A tyrosine on one of the target's helices is the landmark of this site, offering both an aromatic ring to lean against and a hydroxyl for hydrogen bonding. Nearby lie a nonpolar patch, several loops with accessible backbone, and a few charged side chains. The target is a RimJ/RimL family protein N-acetyltransferase from Dinghuibacter silviterrae, and the binder is a helical miniprotein of 64 residues.

Target sequence: MTVMSFLFDTARLRVRMMTPEDAPFVLQLFNAPNWLQFLPDRHVRTVEAARDYITDVYLKSYRDNGFGAAVVTLKESGEPIGICGLFQRTYLPVPDLGYAFLPAHEGKGYAAEAAGGMLDYLRPAQPDLRAVVSSENTRSVHLLEKLGFQYMEKVRPPGEDRMVLVYKAP

Starting binder sequence: NLIDRVLAGLNPLTDEEVQAGRREYIAAAKKAGASQEEIKEFQRAFMRWLMRREKEQKKRAKQQ

Structure prediction before any mutation:
């Protein structure tokens, strides 16, 4: 069996490091309607641009910060279904938990399962964490509250038209 | 240095054992009084090392 650079497993999910070979999946994710509704458009429209984004942003984050976007896969099939990880924003003092899933994989508890596992995986090295979410994304707000996140403030990220809610990890 | 030696010892292990080694190191370091900055340094080094390990494993798989 080929060695895979996984980070952790949950009951149904394997969470692994992002690689440039994930570019087709990342392209699909960045252009999904739920991404474009609630998250800033990354303006990535080709597999080549997605590969560059992975290399220049996600892989760089692993090297510089010790965390980044991880790919969430179904254990049963190996199918990538979303991303989950920590991100460093210019407007926040500490990293924040983020996640995004393809529309076909919403409503099945996968986001909560992945985010909970990611907190367990990363908190020992990064105990002070935030999360940011669009106020209109009520599903994600409820998920954060279920994970024990506590509302802190509302901010407008630099260069963005929308306000986001900032939560603090428990 | 010590971090490099710890990571080298993880290299031949399974992916599961590698992650267990990470957890054990962080737990032991905290118990021994390591600062949060020292723990973050290990986490960065671990991820850089894991990326290198994956590249080397893929390179070997492609060669045979």
């Amino acid at each position: 069996m080929t060695v895979m650079s996984f980070l952790f497993d949950t009951a149904r999910l394997r969470v692994r490091m992002m690689t440039p070979e994930d570019a087709p999946f990342v392209l699909q994710l960045f252009n999904a309607p739920n991404w474009l509704q609630f998250l800033p458009d990354r303006h990535v429209r080709t597999v080549e641009a997605a590969r560059d984004y992975i290399t220049d942003v996600y892989l760089k984050s692993y090297r510089d910060n010790g965390f980044g976007a991880a790919v969430v896969t179904l254990k049963e099939s190996g199918e990538p279904i979303g991303i989950c990880g920590l991100f460093q924003r210019t407007y926040l003092p500490v990293p924040d938990l983020g996640y995004a899933f393809l529309p076909a994989h919403e409503g099945k508890g996968y986001a909560a399962e992945a985010a909970g596992g990611m907190l367990d995986y990363l908190r020992p090295a990064q105990p002070d964490l935030r999360a940011v979410v669009s106020s209109e994304n009520t599903r994600s707000v409820h998920l954060l509250e279920k994970l024990g996140f506590q509302y802190m403030e509302k901010v407008r990220p630099p260069g963005e038209d929308r306000m986001v809610l900032v939560y603090k990890a428990p | 240095n010590l971090i490099d030696r710890v990571l080298a010892g993880l290299n031949p292990l399974t992916d599961e054992e590698v992650q267990a080694g990470r957890r054990e190191y962080i737990a032991a370091a905290k118990k021994a009084g390591a600062s949060q900055e020292e723990i973050k340094e290990f986490q960065r080094a671990f991820m850089r090392w894991l990326m290198r390990r994956e590249k080397e494993q893929k390179k070997r798989a492609k060669q045979q």

Every structure here is computed, as is every effect on binding, and nothing has been measured.

The landmark is the target's Tyr121. In the starting design, the binder's second helix runs from the target's Phe6 past Tyr121 to Pro124, while its third helix crosses the target's Ala125, Gly66 and Met17 and reaches toward the N-terminus. Edits always refer to the binder. Each candidate is built on, and compared with, the current lead, which at first is the starting design.

The first candidate changes methionine 51 to leucine and glutamate 54 to isoleucine, and the result is a large predicted loss. No reliable bound arrangement emerges. In the lead, the binder's Met51 nestles among the target's Met17, Leu59, Tyr62 and Arg63, and its Glu54 rests against the target's Ser5. Leucine is shorter and more branched than methionine and may fit that patch poorly, but either edit could be responsible.

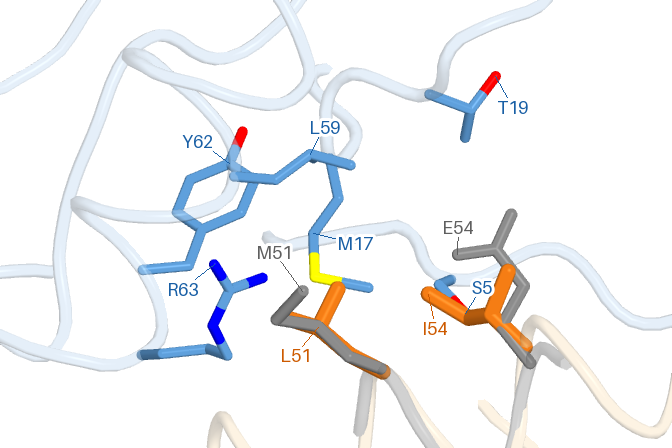
Methionine 51 to leucine and glutamate 54 to isoleucine, overlaid on the lead's pose near the target's Ser5, Met17 and Tyr62, with old side chains gray, new ones orange and target residues blue. These views use one predicted model apiece and draw its polar contacts as dashes; only those that persist from model to model count as bonds in the text.

Pairing isoleucine 39 to valine with methionine 51 to leucine is predicted to weaken binding greatly. Again the binder's placement is uncertain. Its Ile39 normally covers the target's Ala125, and valine has one carbon less to offer. Leucine at 51 is common to both candidates so far, which raises suspicion without isolating it.

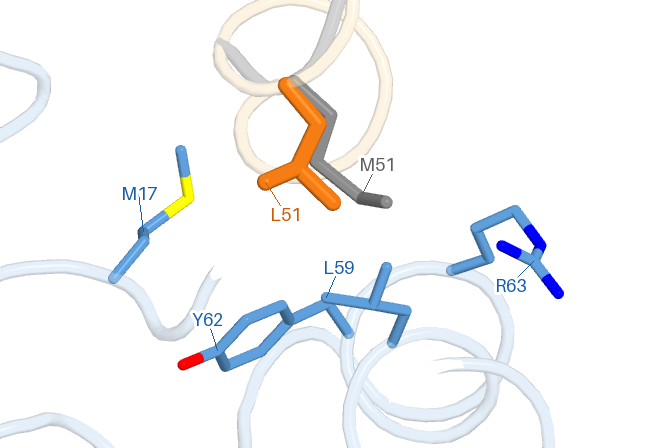
Methionine 51 to leucine, overlaid beside the target's Met17, Leu59, Tyr62 and Arg63.

Arginine 52 to glutamate, together with glutamate 54 to isoleucine, gives a large predicted loss. The binder's Arg52 has no lasting contact with the target, and the candidate yields no dependable complex to inspect. Reversing a charge could disturb the helix or longer-range electrostatics, although the replacement of Glu54 beside the target's Ser5 is also in play.

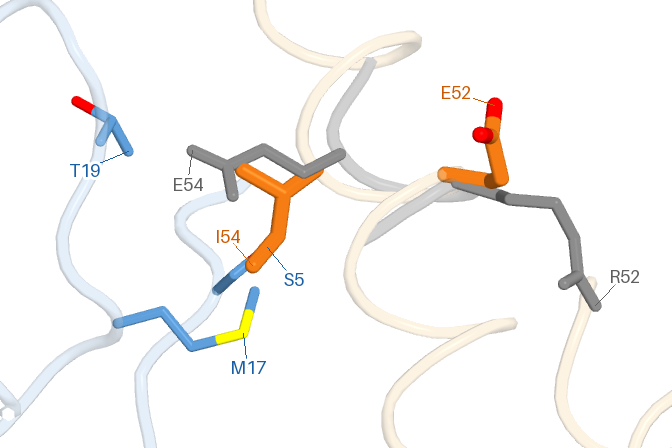
Arginine 52 to glutamate and glutamate 54 to isoleucine, overlaid near the target's Ser5, Met17 and Thr19.

With isoleucine 26 to lysine and glutamine 36 to arginine, predicted binding weakens sharply. In the lead, the binder's Ile26 lies against the target's Pro124, while its Gln36 hydrogen-bonds to the backbone of the target's Ala125 and touches Pro127. Two long, charged side chains may suit this proline-rich corner badly, though the docking is too uncertain to show how.

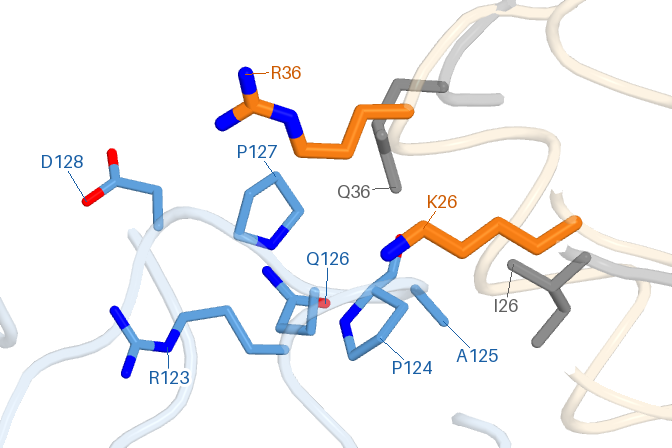
Isoleucine 26 to lysine and glutamine 36 to arginine, overlaid near the target's Pro124, Ala125 and Pro127.

Next come glutamine 43 to methionine and glutamate 54 to tyrosine, for a large predicted loss. The binder's Gln43 hydrogen-bonds to the backbone of the target's Gly66, a job methionine cannot take over, and tyrosine brings a bulky ring to the position beside the target's Ser5. Either might explain why no convincing complex forms.

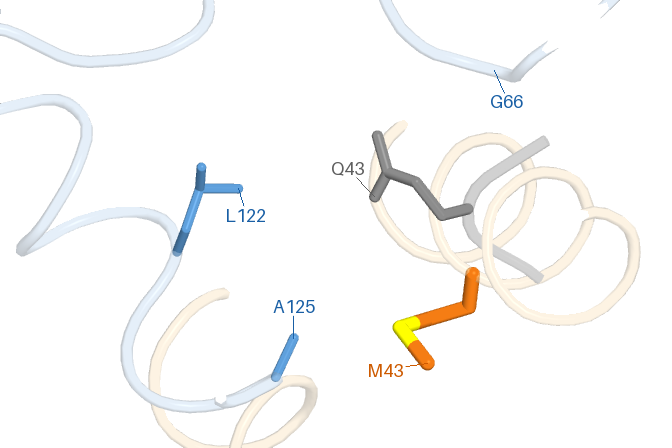
Glutamine 43 to methionine, with the target's Gly66, Leu122 and Ala125.

Proline 12 to serine and glutamate 24 to alanine together bring a predicted gain. Neither position holds a regular contact with the target, before or after, so direct contacts do not explain it. Elsewhere, the binder's Glu16 no longer sits close to the target's Asp9, which may ease a repulsion between like charges. Serine could relax the binder's loop and alanine could favor its second helix, but the edits cannot be credited separately. Both carry forward in the new lead.

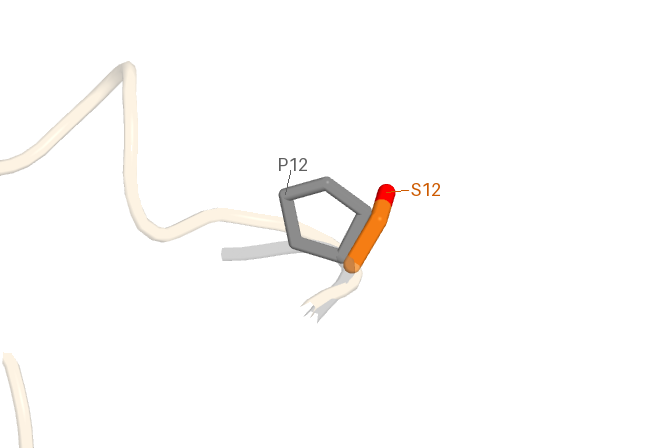
Proline 12 to serine, with no target residue near enough to be drawn.

Changing phenylalanine 46 to tyrosine and leucine 50 to glutamine is predicted to weaken binding severely. The binder's Phe46 only grazes the target's Tyr121, while its Leu50 lies against the target's Ser5 and Met17. Both edits add polar groups to a largely nonpolar region, where burying them without partners would be costly. That remains an inference, since the binder finds no trustworthy placement.

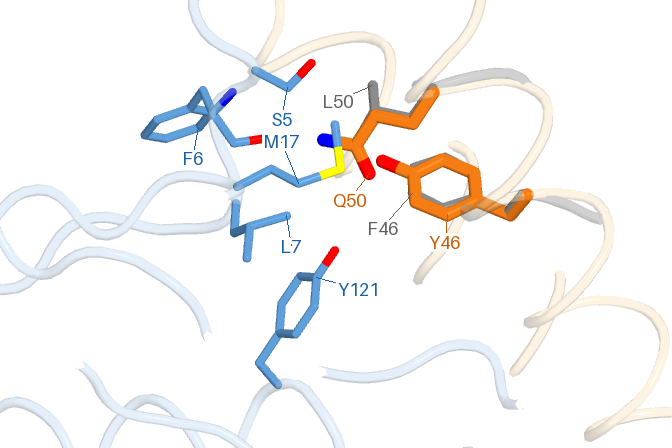
Phenylalanine 46 to tyrosine and leucine 50 to glutamine, overlaid near the target's Leu7, Met17 and Tyr121.

Leucine 50 to valine with lysine 58 to aspartate produces a predicted loss. The smaller valine hardly reaches the target's Ser5 and Met17. Aspartate gives up the lysine's salt bridge to the target's Glu21, brings a negative charge toward that acid, and only brushes the target's Val3. Both positions lose contact, so both may contribute.

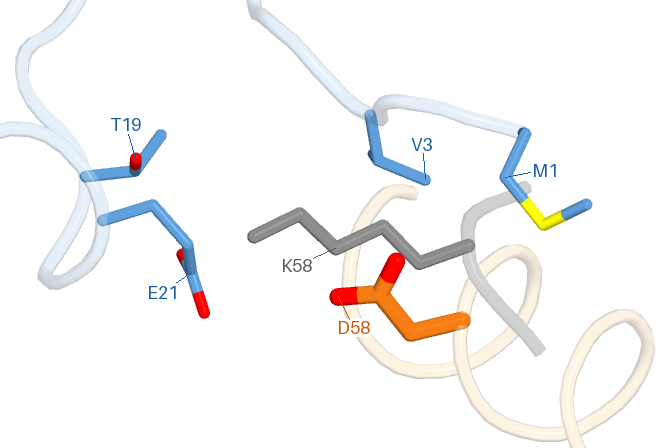
Lysine 58 to aspartate, with the target's Val3, Thr19 and Glu21.

On its own, arginine 48 to lysine is predicted to weaken binding. Lysine still rests against the target's Arg63 but loses the hydrogen bond to that residue's backbone, and a bond from the binder's Glu54 to the target's Ser5 also disappears. Since the charge is unchanged, the reach and hydrogen-bonding geometry of arginine's guanidinium group probably matter here.

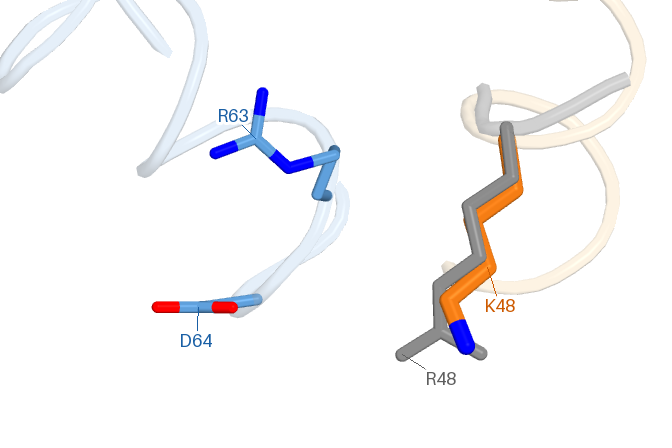
Arginine 48 to lysine, with the target's Arg63 and Asp64.

The reverse exchange at another position, lysine 58 to arginine, leaves predicted binding about level. Arginine skims the target's Met4, Thr19 and Glu21 without keeping the salt bridge, and the bond from the binder's Glu54 to the target's Ser5 is again absent. Neither interaction therefore seems essential, at least while position 58 stays positive. The current lead keeps its lysine.

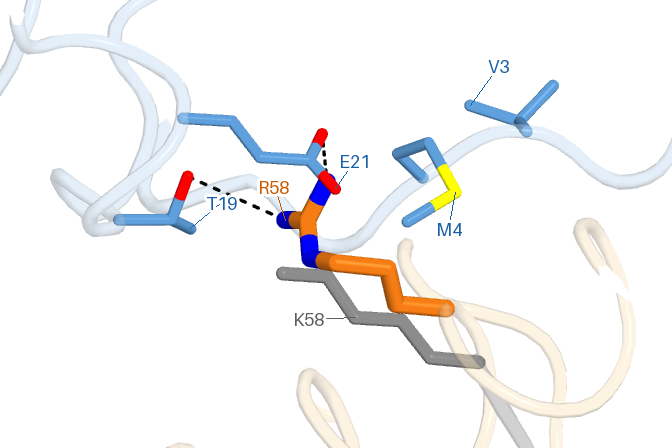
Lysine 58 to arginine, with the target's Val3, Met4, Thr19 and Glu21.

A large predicted loss follows isoleucine 26 to threonine and lysine 30 to arginine. In the current lead, the binder's Ile26 touches the target's Pro124 lightly, while its Lys30 lies along that proline and hydrogen-bonds to its backbone. Threonine offers less nonpolar surface, and arginine changes the shape of the donor. With no well-defined complex, their effects cannot be separated.

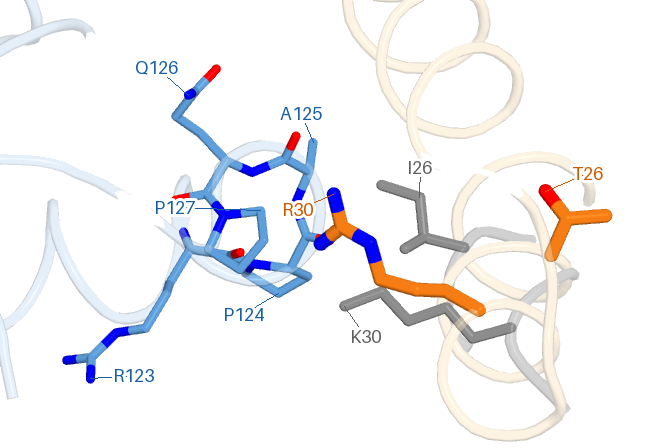
Isoleucine 26 to threonine and lysine 30 to arginine, overlaid near the target's Pro124 and Ala125.

Glutamate 16 to proline and lysine 40 to glutamate are together predicted to weaken binding greatly. The binder's Glu16 leans on the target's Phe6 and forms a salt bridge with Arg14. Proline cannot make that bridge and may distort the helix. The binder's Lys40 has only glancing contact with the target's Ala125 and Gln126, but its charge reversal may also help leave the docking unresolved.

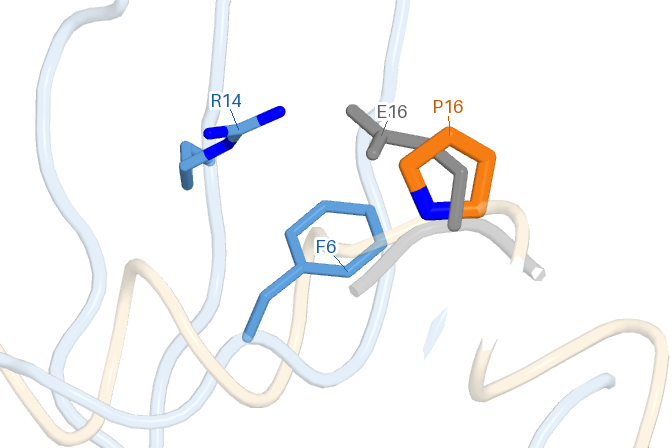
Glutamate 16 to proline, overlaid beside the target's Phe6 and Arg14.

The candidate with glutamine 19 to tryptophan and isoleucine 26 to arginine shows a large predicted loss. The binder's Gln19 ties two parts of the target together, hydrogen-bonding to the Phe6 backbone and to Tyr121 while touching Leu7. A bulky indole is unlikely to reproduce that arrangement. Arginine also puts a charge beside the target's Pro124, and the prediction settles on no clear binding mode.

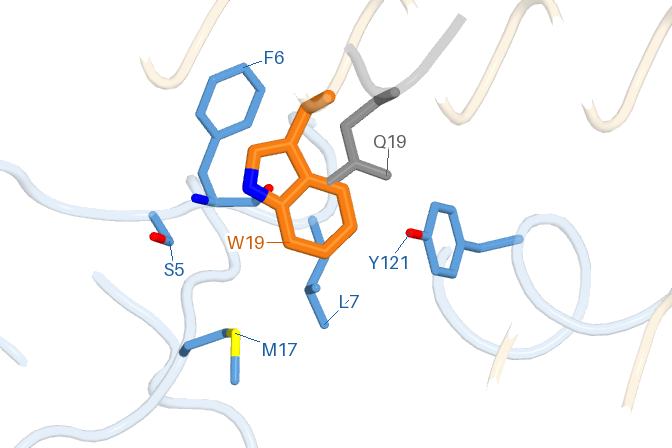
Glutamine 19 to tryptophan, with the target's Phe6, Leu7 and Tyr121.

Taken alone, glutamate 54 to isoleucine is predicted to strengthen binding. The glutamate touched the target's Met4 and hydrogen-bonded to Ser5, whereas isoleucine settles against Ser5 and Met17, plausibly extending the nonpolar core. The target's Ser5 loses contact with the binder's Leu50 but gains hydrogen bonds from the binder's Asp15 and, through its backbone, Gln57. This candidate becomes the current lead.

The same edit appeared in two earlier candidates with large predicted losses. That now points toward its partners there, leucine at 51 and glutamate at 52, with the caution that those candidates also lacked the edits at 12 and 24.

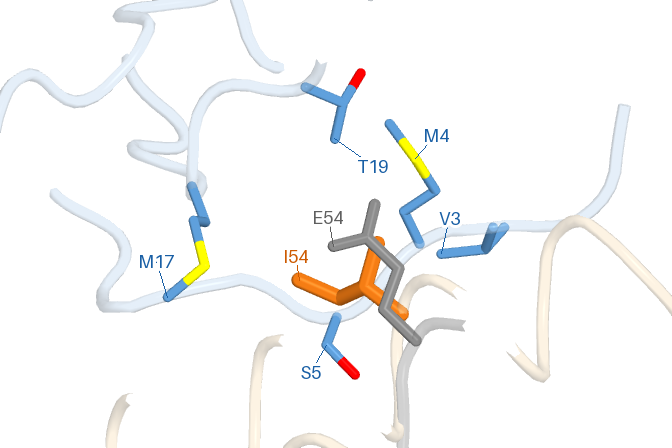
Glutamate 54 to isoleucine, with the target's Met4, Ser5 and Met17.

Arginine 22 to glutamine combined with lysine 58 to asparagine gives a large predicted loss. The binder's Arg22 lies along the target's Tyr121 and hydrogen-bonds to its backbone, while glutamine scarcely reaches it. Asparagine gives up the lysine's hydrogen bond to the target's Thr19 and salt bridge to Glu21. The bond from the binder's Gln43 to the target's Gly66 goes too, suggesting that the loosening spreads.

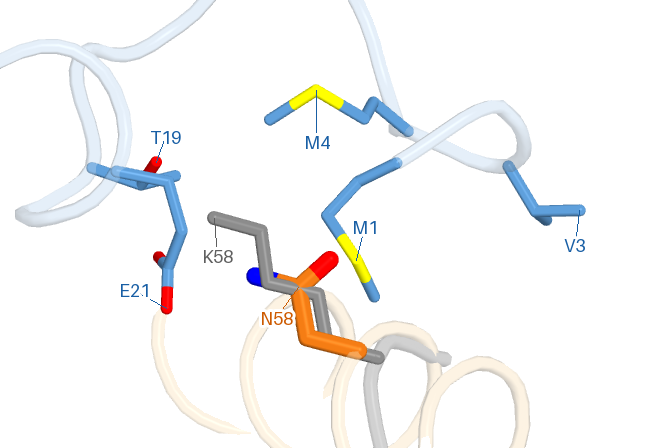
Lysine 58 to asparagine, with the target's Met4, Thr19 and Glu21.

The single edit arginine 22 to alanine is predicted to weaken binding drastically. A methyl group can neither cover the target's Tyr121 nor reach its backbone, and the binder no longer docks with any certainty. This isolates Arg22 as a likely anchor and suggests that its replacement contributed to the previous result.

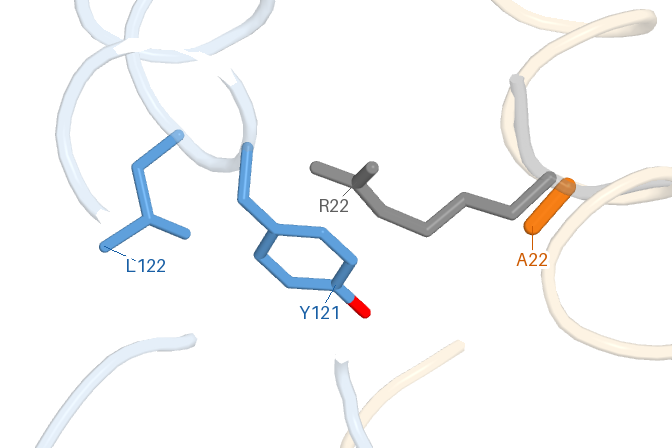
Arginine 22 to alanine, overlaid beside the target's Tyr121 and Leu122.

For lysine 30 to glutamate with arginine 44 to glutamine, the predicted loss is large. The binder shifts on the target, and neither new side chain holds a contact. Position 30 loses the target's Pro124, whose backbone carbonyl glutamate cannot donate to, and position 44 loses the target's Asn65 and Gly66. The backbone hydrogen bonds made by the binder's Gln36 and Gln43 vanish as well.

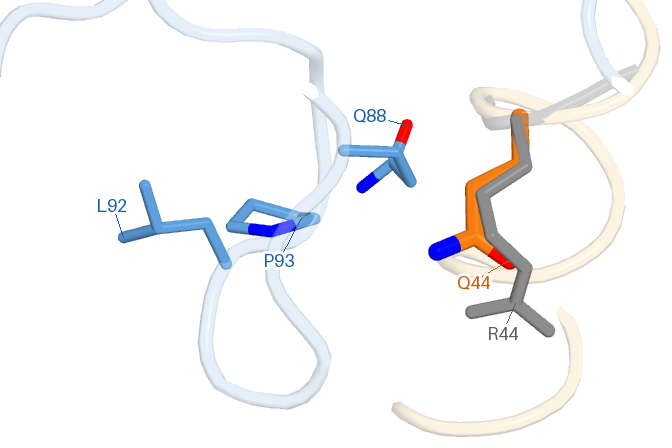
Arginine 44 to glutamine, with the earlier binder laid onto the candidate's pose near the target's Gln88, Leu92 and Pro93.

Arginine 44 to lysine makes essentially no predicted difference. Lysine keeps contact with the target's Gly66 and trades Asn65 for Asp64. Unlike Arg48, the binder's Arg44 has no hydrogen bond to the target to lose, which may be why another long, positive side chain serves equally well. The lead is unchanged.

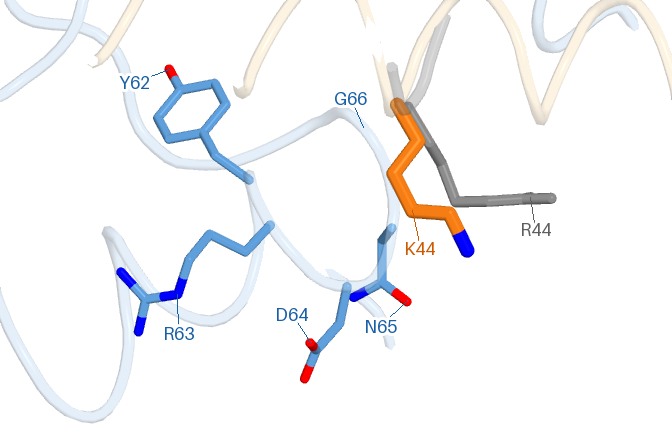
Arginine 44 to lysine, with the target's Asp64, Asn65 and Gly66.

Aspartate 15 to glutamine brings a large predicted loss. In the current lead, the binder's Asp15 hydrogen-bonds to the target's Ser5 and sits against Ser5 and Phe6. Glutamine is longer and uncharged, and with it the complex becomes poorly defined. A short carboxylate seems to suit this spot, though length and charge are not tested separately.

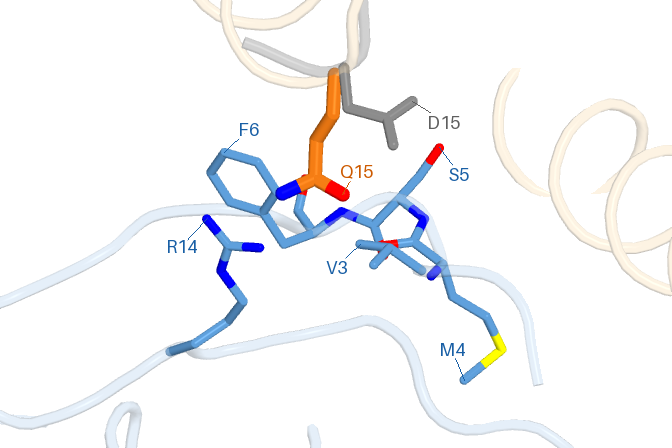
Aspartate 15 to glutamine, overlaid near the target's Ser5, Phe6 and Arg14.

The best design overall carries proline 12 to serine, glutamate 24 to alanine and glutamate 54 to isoleucine. It shows a large predicted gain over the start, and its interface is modelled with confidence.

Final binder sequence: NLIDRVLAGLNSLTDEEVQAGRRAYIAAAKKAGASQEEIKEFQRAFMRWLMRRIKEQKKRAKQQ

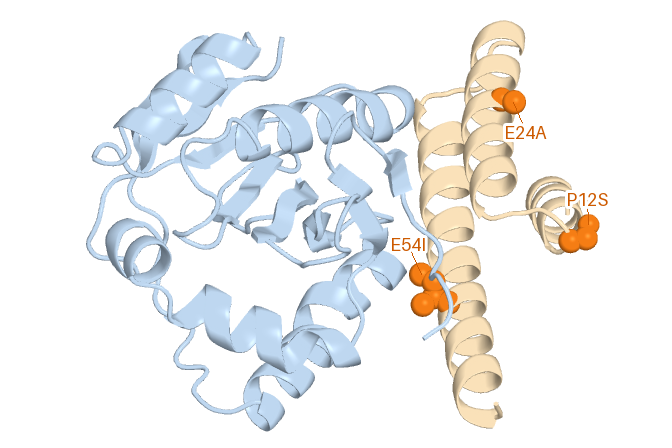
The whole final complex, with the target pale blue, the binder pale orange and the side chains that differ from the start as orange spheres.

The predictions favor a binder with a nonpolar center surrounded by well-placed polar side chains. The center consists of the binder's Met47, Leu50, Met51 and Ile54, gathered around the target's Met17. Isoleucine at 54 has direct support, while the preferences for leucine at 50 and methionine at 51 rest on paired edits.

Around that center, single edits favor the binder's Arg22 against the target's Tyr121, its Arg48 at the Arg63 backbone, and its Asp15 beside Ser5. Paired edits suggest keeping the binder's Gln19, Lys30, Gln36 and Gln43 as donors to the target's backbone, its Glu16 opposite Arg14, and its nonpolar Ile26 against Pro124. Positions 44 and 58 accept either lysine or arginine, and serine at 12 with alanine at 24 is favored as a pair.

The predictions argue against shrinking the core side chains or making them polar, shortening the arginine anchors, and exchanging the binder's positive charges for negative ones. Even a conservative substitution deserves caution where the original side chain hydrogen-bonds to the target's backbone.